The binder covers a stretch of β-strands and an adjoining proline-rich loop on the surface-adhesin protein E-like domain-containing protein of a Betaproteobacteria bacterium. It is a helical minibinder of 73 residues. All structures and outcomes here are predictions, with no binding measurements behind them.

Target sequence: MRKLILLGLFAAMPVWADWSFIAKTEAFNLYGEANTKRKTGNTVRLWSMADYNAVQSIRLPPPLLWTNYQSMRELKEFDCATRQHRSVKTLLFAGRLAKGEPLYGFESAGAFAPVAAAPLDEAQFQYACK

Starting binder: QDDAIDLFLRMAKQVGQEVSEDYMKEWYLELAREANSDDASDDDRRMYERLREMLRARFGDDVDDFLREVEQQ

Structure prediction before any mutation:
């Protein structure tokens, strides 16, 4: 009649960044967040992260005038049948690897546009749609 | 560089659809000061020019006196 529940030990759980390398430019490494990839028919929705080699600066709206960031996350949608994409949401981070709370974020309601025939754009499309 | 300008333009387009004229004027004043500095970059000037175009297109003649006044500073 006595139940004995053997509780698992909660050790300090590592925080895993579930990123897959997509590409490198002179300015940043780009990663896909593999566990956020969702495919519905020919459409793929995916978070990616750009990890910059050096601090970047952007002029944000008041009161966040000039702001330094060193990483960015972007939610994109890809239409794999027509080779188009759009940005849905962008988050800026002070440090590398998108750690902590975003400094600033905005959403876009942009139309789909063709994926450019450039190495970075091609690598993203292949990661999303392959 | 192109990435930073593209990010700024995309953000500014979205913000300009959501905020008041007074808010955009405040942003414009800050960009104007920076673009008129001796060490202004090409990106500083391009951001300033883009915001000015958005203000004029969005708010018409109401901003013309404001823009003229700021440019005299």

In the starting model, binder helix 1 lays Leu7 and Met11 against a hydrophobic patch around target Phe106, while its Arg10 forms a salt bridge with target Glu74. Helix 2 meets the target's Pro61 and Pro62 through Tyr23 and Trp27, and pairs Glu30 and Glu34 with target Arg59. Helix 3 reaches target Trp66.

Q1A/D2Y outperforms the starting design in silico and becomes the current lead. Neither original residue has a lasting contact with the target. The new Ala1 only grazes target Met72, but Tyr2 settles among target Phe28, Leu30, Ala50, Met72 and Leu120. It also hydrogen-bonds to target Glu74 and Gln124 and, through its backbone, to Tyr52. Filling this pocket probably explains the gain, although the changes are not tested separately.

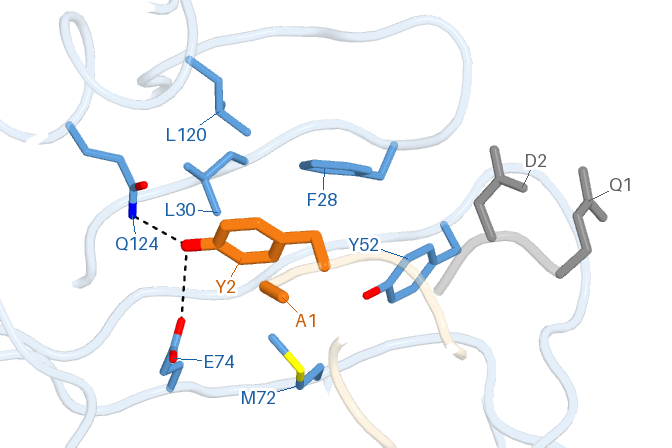
Q1A/D2Y near target Phe28, Met72 and Gln124, with the old binder laid onto the new pose, old side chains in gray, new ones in orange and target residues in blue. The close-ups each come from a single predicted structure, whose polar contacts are dashed; the text counts only contacts that most of the models share.

L7H/L31Y is predicted to bind far worse than the current lead. In the lead, binder Leu7 sits among target Ile58, Tyr69, Met72, Leu92 and Phe106, and binder Leu31 rests on target Arg59. The variant cannot be placed reliably. A polar histidine may suit that greasy patch poorly, but the bulkier tyrosine could also be responsible.

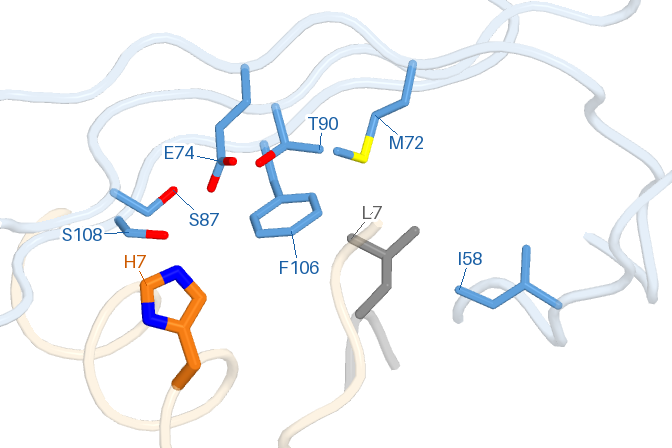
L7H near target Ile58, Met72 and Phe106, with the variant laid onto the earlier pose.

For Q14E/E34D the predicted effect is strongly positive, and both changes are carried forward. Binder Gln14 lies against target Glu107, whereas Glu14 lies on Phe106 and Ser108 and hydrogen-bonds to the backbone of Ala109. The shorter binder Asp34 gives up a salt bridge to target Arg59 and a hydrogen bond to Trp66, and binder Met11, Trp27 and Leu31 lose some packing. The new anchor at position 14 may outweigh these losses, but neither change is isolated.

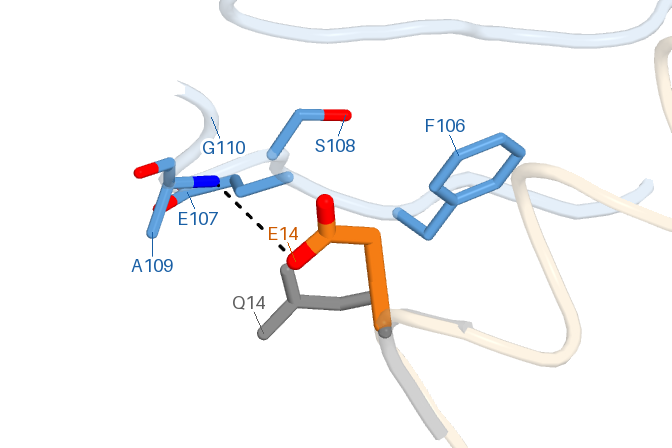
Q14E beside target Phe106, Glu107, Ser108 and Ala109.

Y2T/E14I underperforms the current lead by a wide margin in silico. Binder Thr2 keeps the backbone hydrogen bond to target Tyr52 but leaves the pocket unfilled. Binder Ile14 still touches target Phe106 and Ser108, yet its side chain cannot hydrogen-bond to Ala109. Either loss could account for the drop.

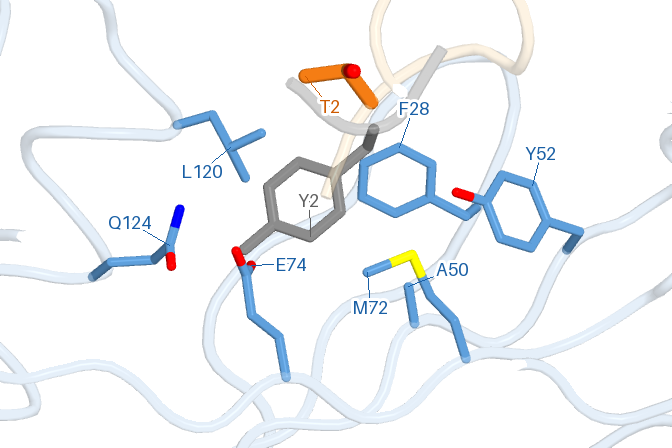
Y2T among target Phe28, Tyr52, Met72 and Leu120.

Y2L/Y23W is predicted to be very harmful. Binder Leu2 retains contact with target Phe28, Met72 and Tyr52 but misses Leu30, Ala50, Leu120 and Gln124. Binder Trp23 stays on target Pro62 while losing Pro61 and the hydrogen bond to the loop backbone. Both sites may prefer tyrosine's combination of a flat ring and a hydroxyl.

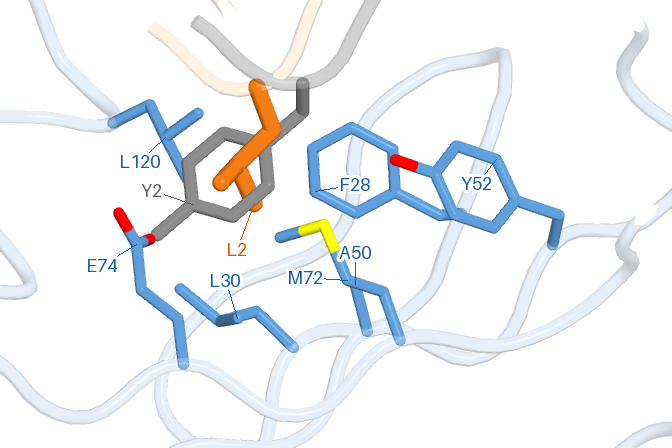
Y2L with target Phe28, Leu30, Ala50 and Met72.

With F8D/M11Y, predicted binding is much worse. In the current lead, binder Phe8 covers target Ile58 and Arg59, and binder Met11 fits against target Leu60, Pro61 and Phe106. No dependable pose emerges for the variant. Aspartate plausibly removes hydrophobic cover, and a rigid tyrosine may not fit where flexible methionine does.

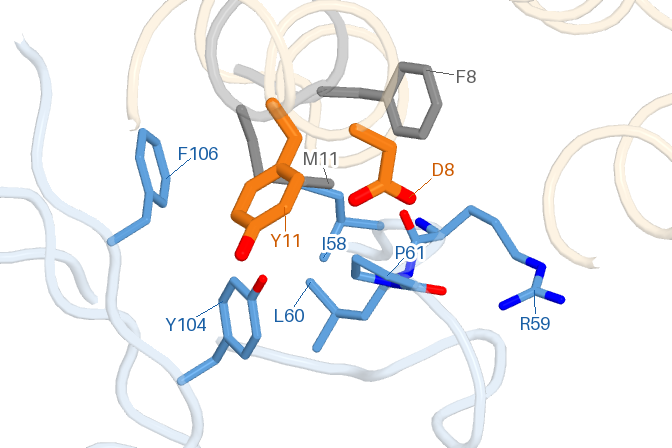
F8D/M11Y near target Ile58, Leu60 and Phe106, with the variant laid onto the earlier pose.

L55A has a large negative predicted effect. Neither leucine nor alanine at this helix 3 position holds a target contact, and binder Met11 and Leu31 even gain some packing. The contacts do not explain the result; Leu55 may support the binder's own fold.

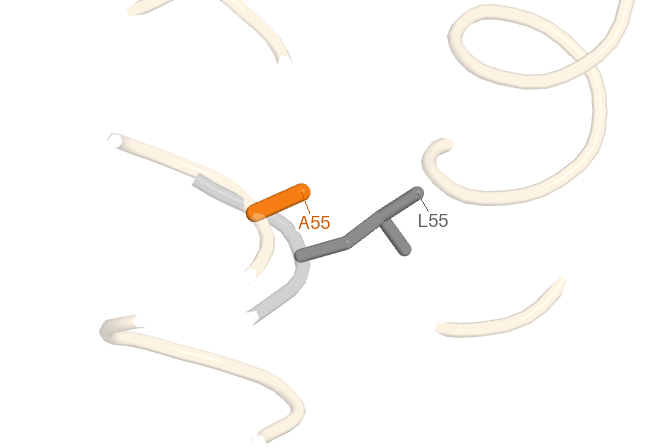
L55A, with the old binder laid onto the new pose and no target residue near enough to draw.

D34Q greatly underperforms in silico. At this helix 2 position, Asp34 only brushes target Trp66, while Gln34 leans on target Arg59. Binder Met11 and Val15 gain packing, and binder Leu7 loses target Met72. These shifts offer no clear explanation, though removing a negative charge near the arginine may matter.

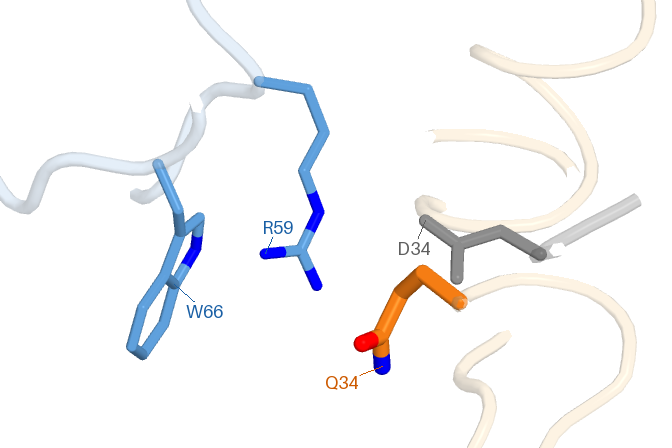
D34Q beside target Arg59 and Trp66.

W27F is predicted to bind much worse. Binder Phe27 keeps the tryptophan's contacts with target Pro61 and Pro62 and adds Leu60, so lost contacts are not the explanation. The larger indole, with its NH, may seat helix 2 against the loop in a way that a phenyl ring cannot.

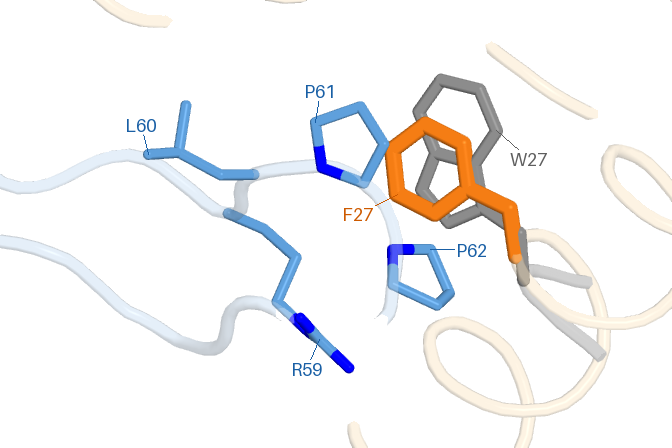
W27F against target Leu60, Pro61 and Pro62.

M54L is predicted to be harmless but no improvement, so the current lead stands. Neither side chain at this helix 3 position engages the target. Binder Met11 and Val15 gain some packing and Leu7 loses some, with no evident net effect.

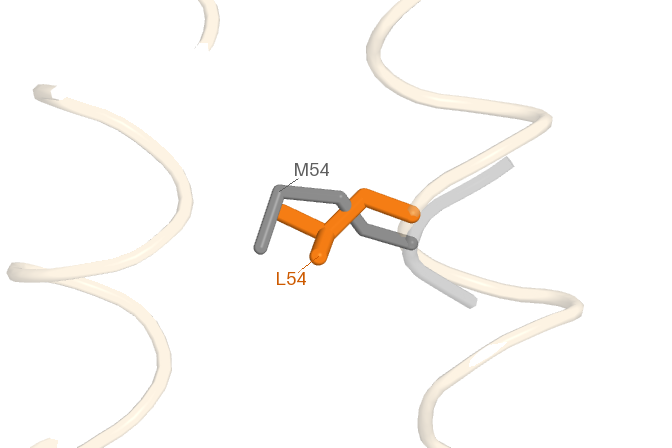
M54L, with the old binder laid onto the new pose and no target residue within drawing range.

The predicted effect of F8N/Y23N is strongly negative. It removes binder Phe8 from target Ile58 and Arg59, and binder Tyr23 from target Pro61 and Pro62. The resulting pose is too uncertain to read. Small polar amides are probably poor substitutes for rings on these surfaces, though the cost of each is unknown.

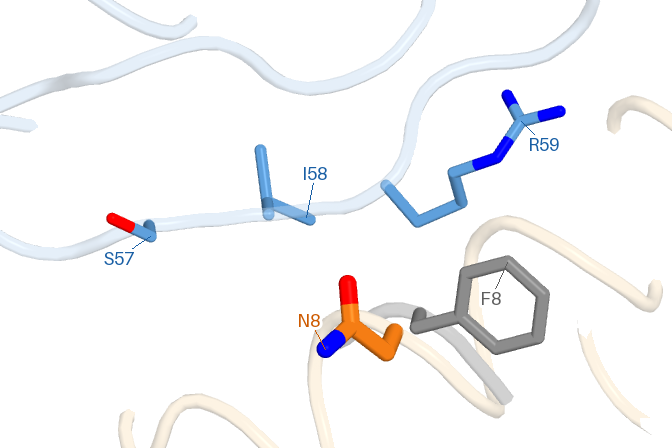
F8N next to target Ser57, Ile58 and Arg59.

D44G is predicted to be helpful and joins the current lead. Aspartate and glycine at this helix 3 position both just skim target Trp66. The gains appear elsewhere: binder Met11 adds target Ile58 and Tyr104, and binder Val15 reaches target Pro61. The binder may settle differently, but the same gains accompany M54L without benefit, so they are not a full explanation.

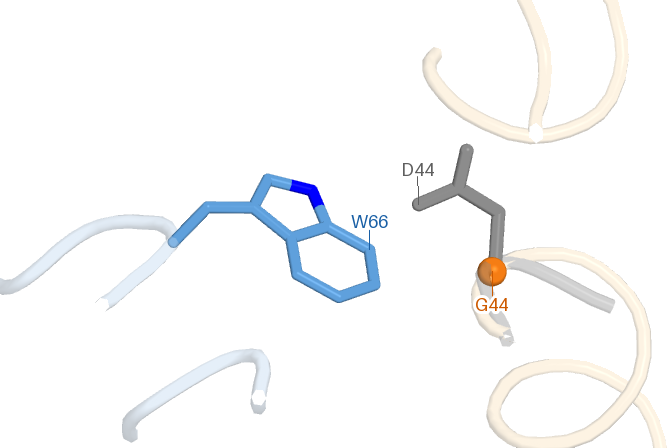
D44G near target Trp66, with the old binder laid onto the new pose.

Against this new lead, W27F/D34Q underperforms heavily in silico. In the lead, binder Trp27 lies along the target loop and hydrogen-bonds to the Leu60 backbone, and binder Asp34 now forms a salt bridge with target Arg59 and a hydrogen bond with Trp66. In the variant, Phe27 moves to target Ile58 and Trp66, and Gln34 bonds to target Ser57. Binder Tyr23 loses its hydrogen bond, and binder Glu26 replaces Glu30 at the arginine, suggesting that helix 2 has slipped.

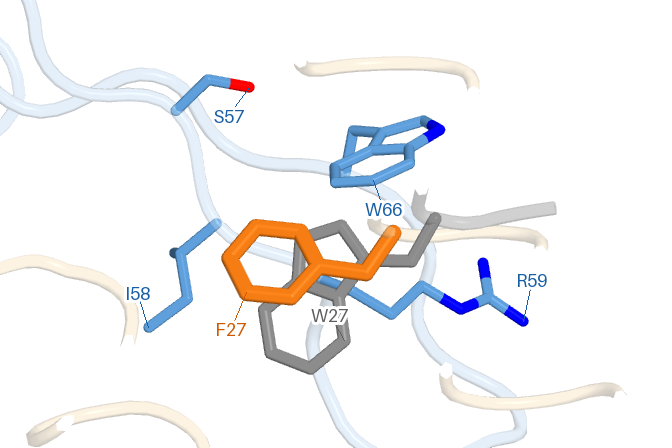
W27F near target Ile58, Arg59 and Trp66, with the old binder laid onto the new pose.

L7I is predicted to bind about as well as the current lead and is not kept. Binder Ile7 touches the same hydrophobic target residues as leucine, while binder Phe8, Arg10 and Glu14 lose some contact and Tyr2 gains some. The patch appears to accept either aliphatic shape.

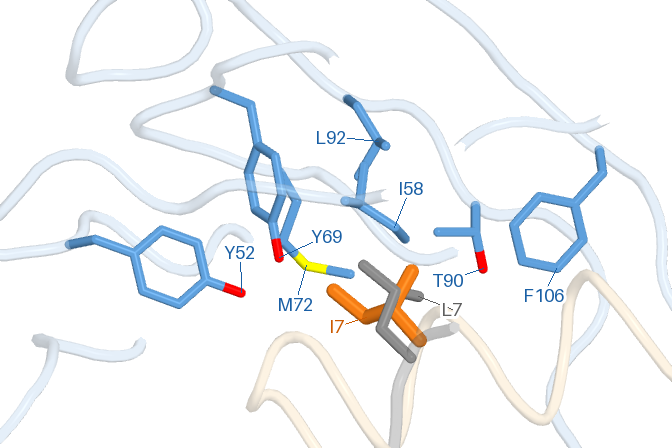
L7I among target Ile58, Tyr69, Met72, Leu92 and Phe106.

D34Q alone, now in the lead carrying Gly44, is predicted to be harmful. Binder Gln34 still rests on target Trp66 but loses the hydrogen bond to it and the salt bridge to Arg59. Binder Trp27 also loses its bond to the target backbone. Together with the earlier D34Q result, this suggests a preference for negative charge here.

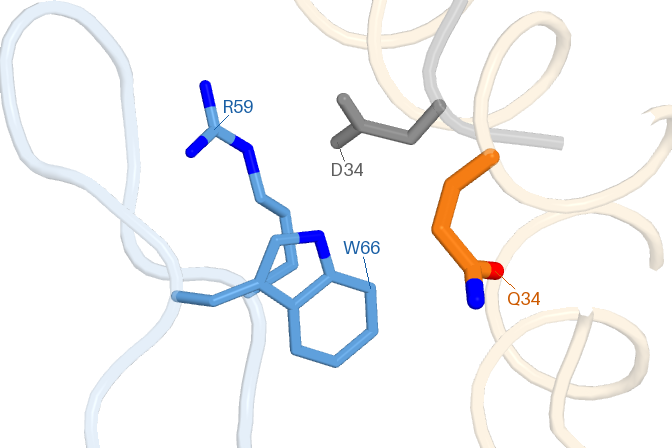
D34Q with target Arg59 and Trp66.

Y23F/G44I underperforms in silico. Binder Phe23 stays on target Pro61 and Pro62 but has no hydroxyl to bond to the Pro62 backbone. Binder Ile44 makes fuller contact with target Trp66 than glycine does. The cost could come from the missing hydrogen bond, the added bulk, or both.

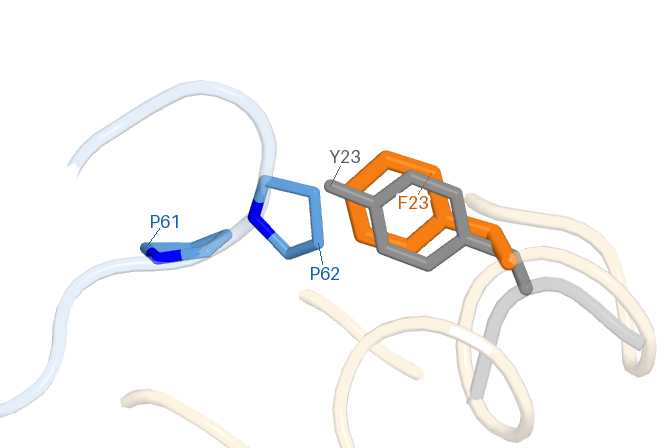
Y23F against target Pro61 and Pro62.

For L7Q/G44E, predicted binding is far worse. Binder Gln7 makes only glancing contact with the patch that leucine fills, while binder Glu44 lies against target Trp66. A polar amide on a hydrophobic surface is a likely cause, in keeping with the His7 variant, although both carry a second change.

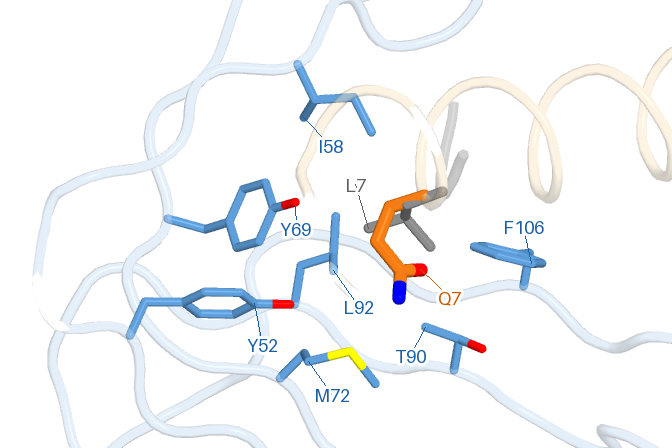
L7Q among target Ile58, Met72, Thr90 and Phe106.

Y23F/D43F has a sharply negative predicted effect. In the current lead, binder Tyr23 hydrogen-bonds to the target loop, and Asp43 on binder helix 3 hardly reaches target Trp66. The variant yields no trustworthy placement, so contacts cannot distinguish the loss of the hydroxyl from the arrival of a large ring at the interface edge.

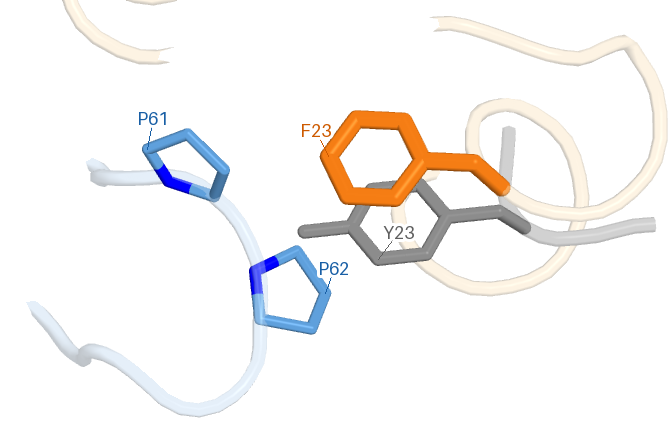
Y23F by target Pro61 and Pro62, with the variant laid onto the earlier pose.

L7F/D34N is predicted to bind worse. Binder Phe7 stays in the hydrophobic patch, exchanging target Tyr69 for Thr90. Binder Asn34 touches target Trp66 but lacks the aspartate's salt bridge and hydrogen bond, and binder Glu14 and Trp27 lose their bonds to the target backbone. The lost charge fits the D34Q results, though the larger ring may also displace helix 1.

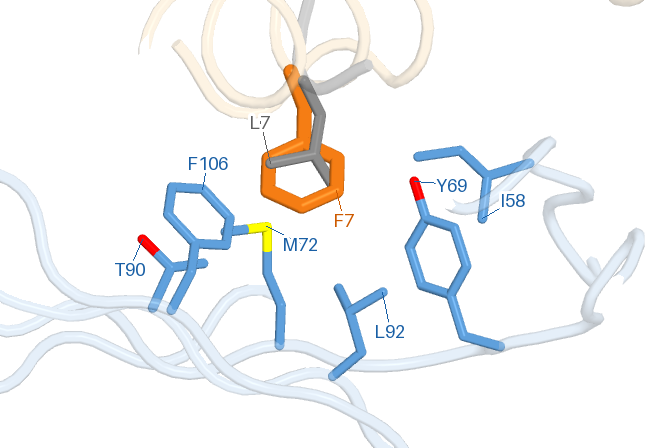
L7F among target Ile58, Tyr69, Thr90 and Phe106.

The best design overall carries Q1A/D2Y/Q14E/E34D/D44G. It is predicted to bind far better than the start, and its modelled interface is confident.

Final binder: AYDAIDLFLRMAKEVGQEVSEDYMKEWYLELARDANSDDASDDGRRMYERLREMLRARFGDDVDDFLREVEQQ

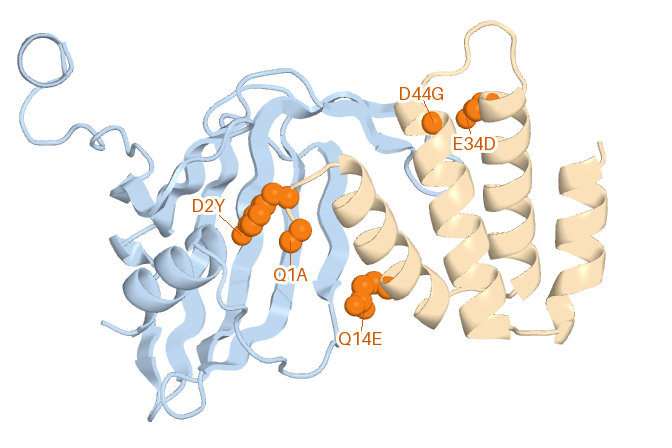
The whole final complex, with the target in pale blue, the binder in pale orange and side chains that differ from the start as orange spheres.

Along the target's strands, the predictions favor hydrophobic packing bordered by hydrogen bonds. That means tyrosine at binder position 2 for the pocket around target Phe28 and Leu120, leucine or isoleucine at position 7, and nonpolar side chains like Phe8 and Met11 over target Ile58 and its neighbors. At the border, binder Arg10 pairs with target Glu74, and binder Glu14 reaches the backbone of target Ala109.

At the proline-rich loop, they favor rings that can also donate a hydrogen bond, namely binder Tyr23 and Trp27, with acidic Glu30 and Asp34 facing target Arg59. Glycine is preferred to aspartate at binder position 44. Single changes argue against phenylalanine at 27, glutamine at 34 and alanine at 55, even though that last position lies off the interface. Paired changes argue, less directly, against polar residues at 7 or 8 and against replacing the tyrosines at 2 and 23.